User: How can a nanobody grip a site where greasy side chains lie among charged and polar groups? The target is a SIR2-like domain-containing protein from Bacilli.

Target: MNDTNDIERAKAWIEHADAILITASNGLSISEGYHIFANNNDFKEKFKLFNEQLGIQNIVQGLFYNYPSEGMRILFFQTLIKYMITDYSGSSVFYNLKKIIGTKDYFILTSNGDTHFQINKFDKDKIFEIEGNFYNGLYRDFKSIENQQLLFKQFLETYRNKKLVILELGIGKRNTLIKAPIMDLVYNEAVYRYITFNLPQEIYINKNIENQSIAIEGEINKTLKELLK

Starting nanobody: QVQLVESGGGLVQAGGSLRLSCAASGRTFNLYIMGWFRQAPGKERESVAAIYLKLGITHYADSVKGRFTISRDNSKNTVYLQMNSLKPEDTAVYYCAASETSPLMPTREYDYWGQGTQVTVSS

Predicted starting complex, target first:
């Protein structure tokens, strides 16, 4: 249960921010009903061929599998794109996130490859897909990520010594690809603020930024609504 | 598959400066983080500074913050540690380290280490 004081403090931080940095990982996908680490009914149905022929038991295993043929690899990515992109119709979490951002400048740093930020009309020039997206994997072409990386670094330089608020969406305590460097960034800049949204068991805030941080516990769609009046 | 070679150590008077270099060779495109550690005689090895290569974000130990700067040469696989306002307490063997990240869980320990370079700060 989130403390009312913490919700009001988070609102005040966002209201006074010069810009918002959104960070996202698997927990955001889970909030939309996509469980890429699970051997669930969706996986068993839609990826049956890969389980039966290759022993793949979840989407993540498929993403990093060493396929016996290029045709099999391409088929996996095409199946994944159909499941998570082609058949995807959007979700309310992005509408709520846009309302929280309002008219403020923003940037998105994500390890998700499903392009859901783009599909939900976030500016493609304000997204850094640090591991690429599923199309980059399908076509083995990661050139677009270099430009995304450049734009991200320019965003950070622009907001050095400014009131930057980080909204961390569903990045678990054990995932350090984004979480660890972002906590170091917050530590480096005393005016930065860090608001992390996750389930209680996944919440982690480094001791050295506790005074710059708020944890908001719960499912992301619900907790984003709590920040909106 | 990655080799790290430090250079730039030496003897310097207190208040002086040194610049350490760490050249990485081999299959370096998967490196996620590079950093500097140091070990003084009779002490445990400690982290000094690190840089997250894809993000350009840096980290510093409290004891060196404001005096040391870690940076990267964009045209080479080389990381530098600029050490200013050196103190006798900075005397140590300095090690370069680097790590790749796991797609699922980045390692907490660095995968690759250099041989070390001695820095001695006289009073």

Reply: It has to cover the nonpolar surface without stranding polar groups away from water or a partner. All structures and binding effects here are computed rather than measured. Numbering runs sequentially along each chain, not by an antibody scheme.

User: Binder Y32 in CDR1 and H59 in CDR2 hydrogen-bond to the target's L177 backbone and D184, respectively, while M105 in CDR3 grazes target R174. What do Y32->L, H59->L and M105->D do?

Reply: Predicted binding is stronger, and this becomes the best design so far. The pose shifts: L59 rests against target D184 and N188, L32 grazes target T176, and D105 has no steady partner. Binder Y60 gains a backbone hydrogen bond to target N188. The new seating may outweigh the lost bonds, but no single mutation can be credited.

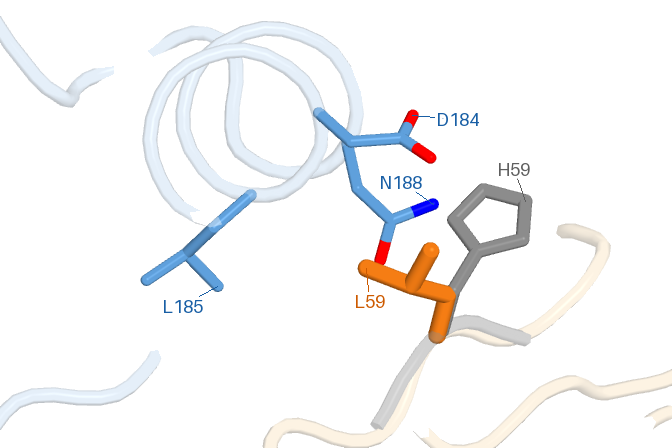
H59->L beside target D184 and N188, with the old binder laid onto the new pose, the old side chain gray, the new orange and the target blue. Throughout, dashed lines are the polar contacts of just the one model drawn; only those that persist from model to model count as bonds in the text.

User: Binder L55 in CDR2 nestles against target L109, I130 and P181. What about L55->I?

Reply: Predicted binding is about the same, so leucine stays. Isoleucine keeps those partners, suggesting that this hydrophobic patch accepts either branching pattern.

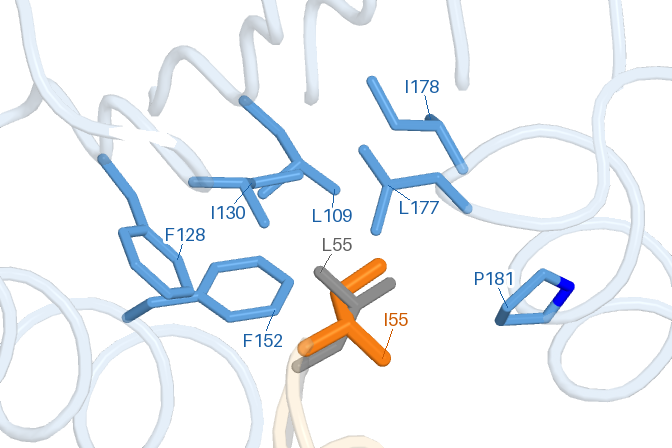
L55->I among target L109, I130 and P181.

User: And L53->F with I57->G? In CDR2, L53 brushes target Q149, while I57 lies against target F152, P181 and L185.

Reply: This candidate's predicted binding is much weaker. It cannot be placed confidently, so its contacts are unknown. Glycine plausibly removes a hydrophobic support and loosens the loop.

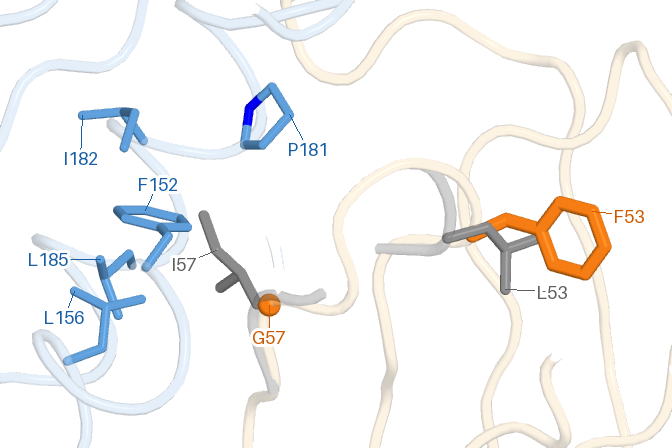
I57->G and L53->F laid onto the earlier pose, with target F152, P181 and L185.

User: Suppose L55->S replaces that leucine on the hydrophobic patch, and G56->T replaces a glycine that skims target Q149?

Reply: There is little change in predicted binding, and neither is kept. S55 only brushes the patch, while T56 settles against target Q149 and binder I57 gains target I182. These gains may offset the lost leucine contacts.

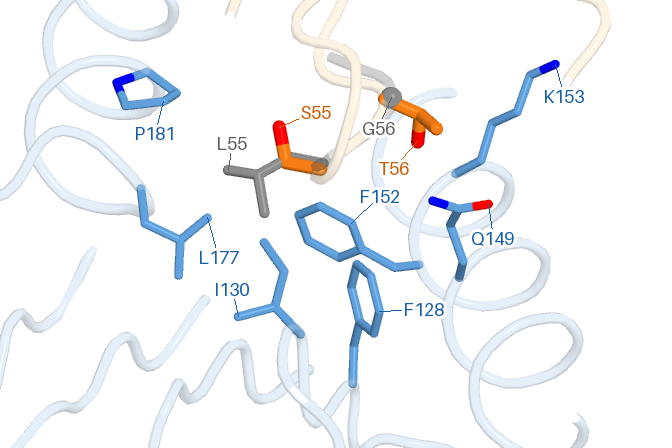
L55->S and G56->T near target I130, Q149 and P181.

User: What does L55->Y alone do where leucine meets target L109, I130 and P181?

Reply: It makes predicted binding much weaker. Y55 hydrogen-bonds to the target's L177 backbone but loses L109, and binder I57 loses target P181. The ring is probably too bulky to fit without disturbing its neighbours.

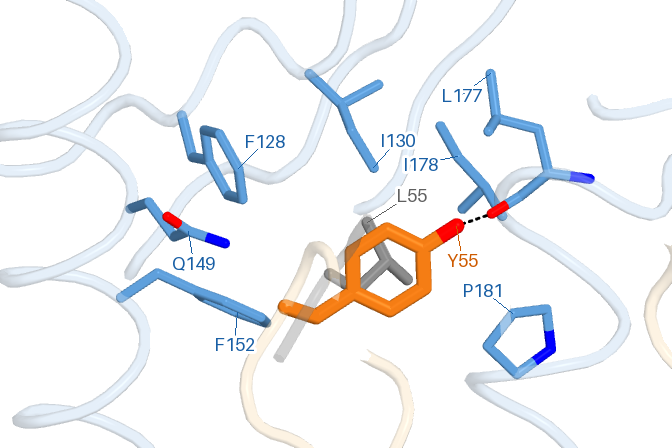
L55->Y with target I130, L177 and P181.

User: Binder L32 grazes target T176. Y52 in CDR2 presses on target P181 and D184, hydrogen-bonding to the latter. How do L32->I and Y52->M fare?

Reply: Predicted binding is far weaker, and no reliable placement emerges. Methionine has neither tyrosine's ring nor its hydroxyl, a likely cost, though the mutation at 32 could contribute.

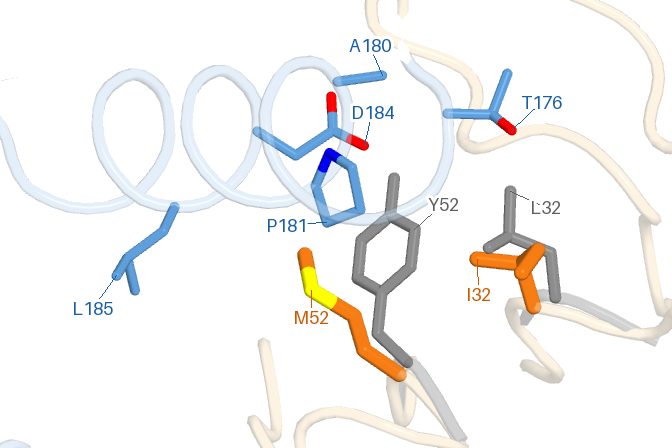
Y52->M and L32->I with target T176, P181 and D184.

User: Binder K54 bonds through its backbone to target Q149, beside L55 on the hydrophobic patch. What follows from K54->R and L55->H?

Reply: Much weaker binding is predicted. The pose shifts, with R54 forming a salt bridge to target E131 and H55 leaning on that same residue. Binder I57 and L104 lose target P181 and A180, respectively, so the charge pair apparently cannot repay the lost nonpolar contact.

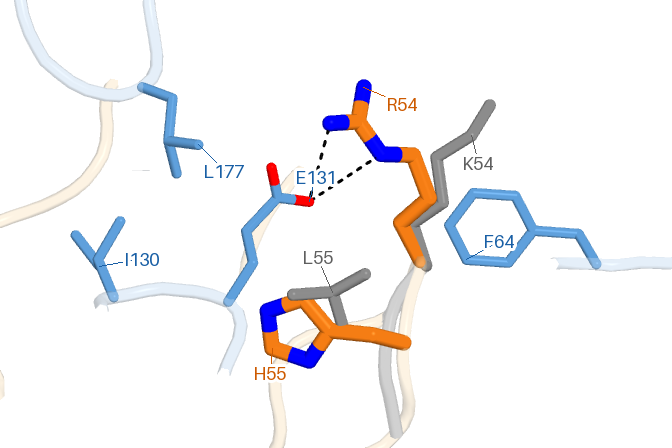
L55->H and K54->R near target I130 and E131, with the old binder laid onto the new pose.

User: What about L32->T, L53->F and I57->V? The leucines lightly touch target T176 and Q149, and I57 meets target F152, P181 and L185.

Reply: Predicted binding holds roughly level, so the best design so far stands. T32 has no steady partner, F53 makes a backbone hydrogen bond to target Q149, and V57 retains only target L185. A new salt bridge from binder R108 to target D184 may compensate. Since F53 is tolerated here, glycine at 57 looks the likelier cause of the earlier loss.

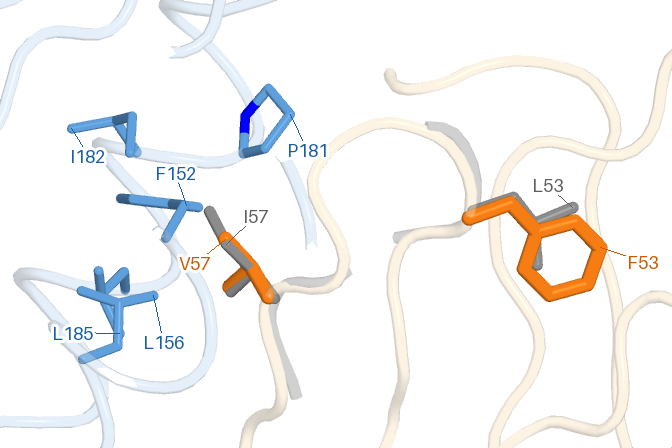
I57->V and L53->F with target F152, P181 and L185.

User: Binder G56 scarcely reaches target Q149. What happens with G56->Y?

Reply: Predicted binding grows stronger, and Y56 is carried forward. It lies against target Q149 and K153, probably because a broad ring can cover the carbon stretches of those polar side chains. Here the gain belongs to one mutation.

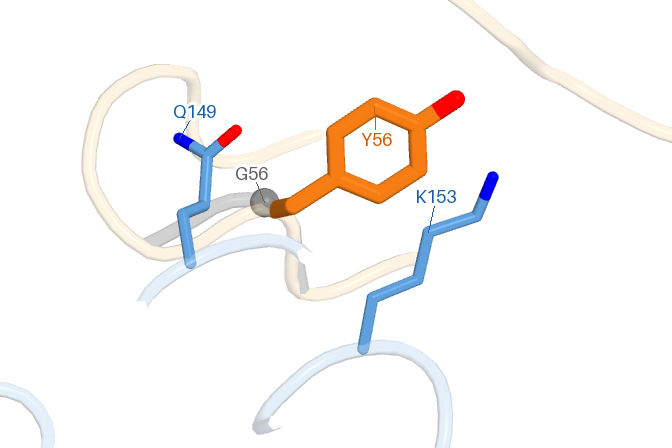
G56->Y beside target Q149 and K153.

User: Binder L55 still meets target L109, I130 and P181, and L104 in CDR3 meets target A180 and M183. How about L55->W with L104->N?

Reply: The pair leaves predicted binding much weaker. W55 keeps leucine's partners and bonds to the target's L177 backbone, while N104 has no steady contact. Crowding at 55, lost hydrophobic contact at 104, or both could be responsible.

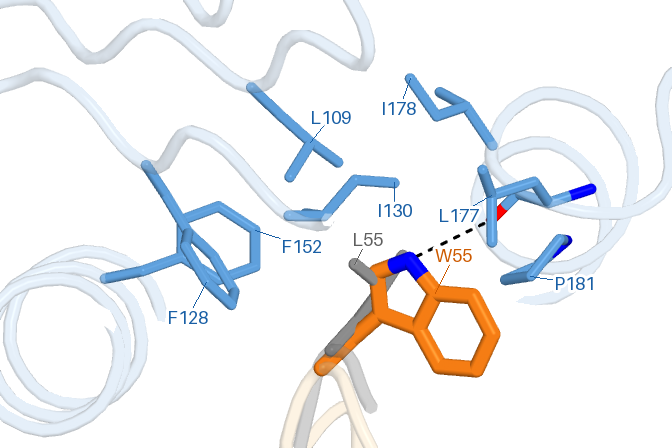
L55->W among target L109, I130, L177 and P181.

User: Consider L55->Q, Y56->D and I57->L. The old residues cover the target's I130 patch, Q149 and K153, and F152, P181 and L185, respectively.

Reply: Binding is predicted to be far weaker. Q55 bonds to the target's L177 backbone but loses L109 and P181. D56 forms a salt bridge with target K153, and L57 trades target F152 for L156. Again, polar links seem a poor exchange for nonpolar fit.

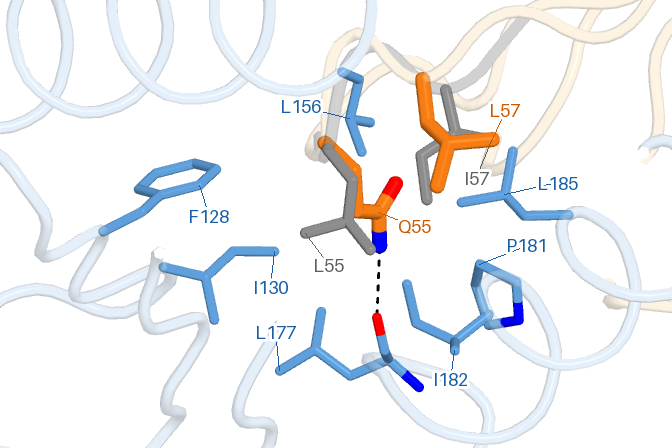
L55->Q and I57->L with target I130, L156 and L177.

User: What of Y52->L and K54->L? Y52 holds target P181 and D184, while K54 touches target I130 and bonds to Q149.

Reply: Predicted binding comes out much weaker. L52 keeps target P181 but loses D184, and L54 only skims target Q149 and L177. Both hydrogen bonds disappear, which may unseat CDR2.

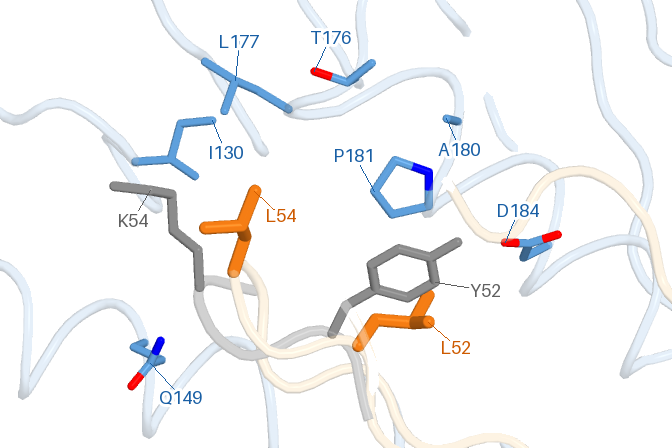
K54->L and Y52->L with target Q149, P181 and D184.

User: And L32->F with Y52->F, where L32 grazes target T176 and Y52 hydrogen-bonds to target D184?

Reply: This candidate has weaker predicted binding. F32 reaches target L177 and P181, and F52 still rests on target P181 and D184, but without the hydrogen bond. That suggests the hydroxyl matters, although its effect is not isolated.

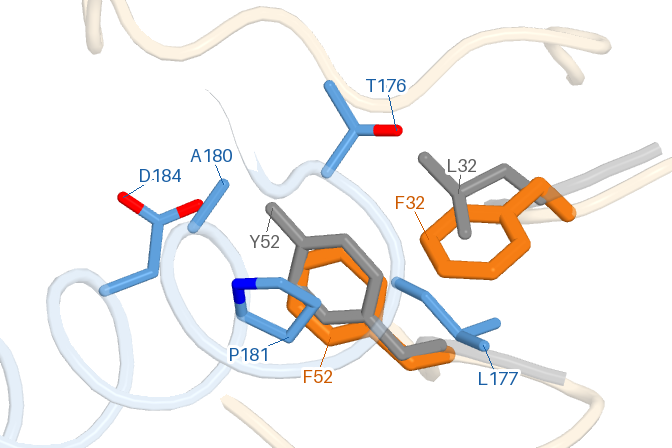
Y52->F and L32->F near target L177, P181 and D184.

User: Binder L104 sits on target A180 and M183, while D105 lacks a steady partner. What do L104->P and D105->W bring?

Reply: Predicted binding is stronger, and both are kept. P104 meets target N206. W105 lies against target D184 and Y187, with backbone hydrogen bonds to D184 and N208, and binder P106 also gains target Y187. Proline may stiffen the loop while tryptophan adds surface and removes a negative charge near target D184.

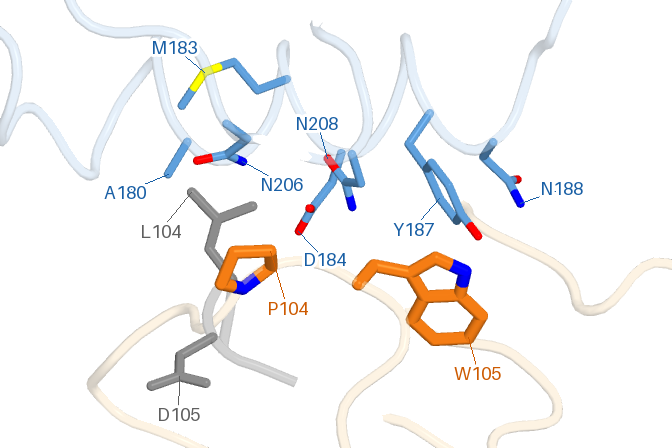
L104->P and D105->W with target D184, Y187, N206 and N208.

User: Which design is best overall?

Reply: It carries Y32->L, G56->Y, H59->L, L104->P and M105->W, with much stronger predicted binding than the start and a confidently modelled interface.

Final nanobody: QVQLVESGGGLVQAGGSLRLSCAASGRTFNLLIMGWFRQAPGKERESVAAIYLKLYITLYADSVKGRFTISRDNSKNTVYLQMNSLKPEDTAVYYCAASETSPPWPTREYDYWGQGTQVTVSS

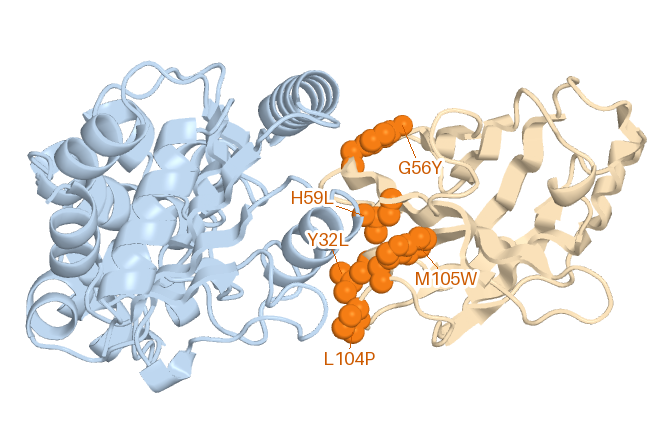
The final complex, with the target pale blue, the binder pale orange and side chains that differ from the start as orange spheres.

User: What does this target want from a binder?

Reply: The predictions favor an interface centred on CDR2. That means tyrosine at 52 for target P181 and D184, a medium aliphatic residue at 55 for target I130, tyrosine at 56 for target Q149 and K153, and a branched hydrophobic residue at 57 for target L185. Binder K54 supplies a backbone hydrogen bond. L59 and the CDR3 pair P104 and W105 extend the binder's grip, though each is supported only in combination.

They disfavor rings or glutamine at 55, glycine at 57 and replacing Y52, although among these only tyrosine at 55 is tested alone. They also argue against giving up nonpolar fit in CDR2 for a new hydrogen bond or salt bridge.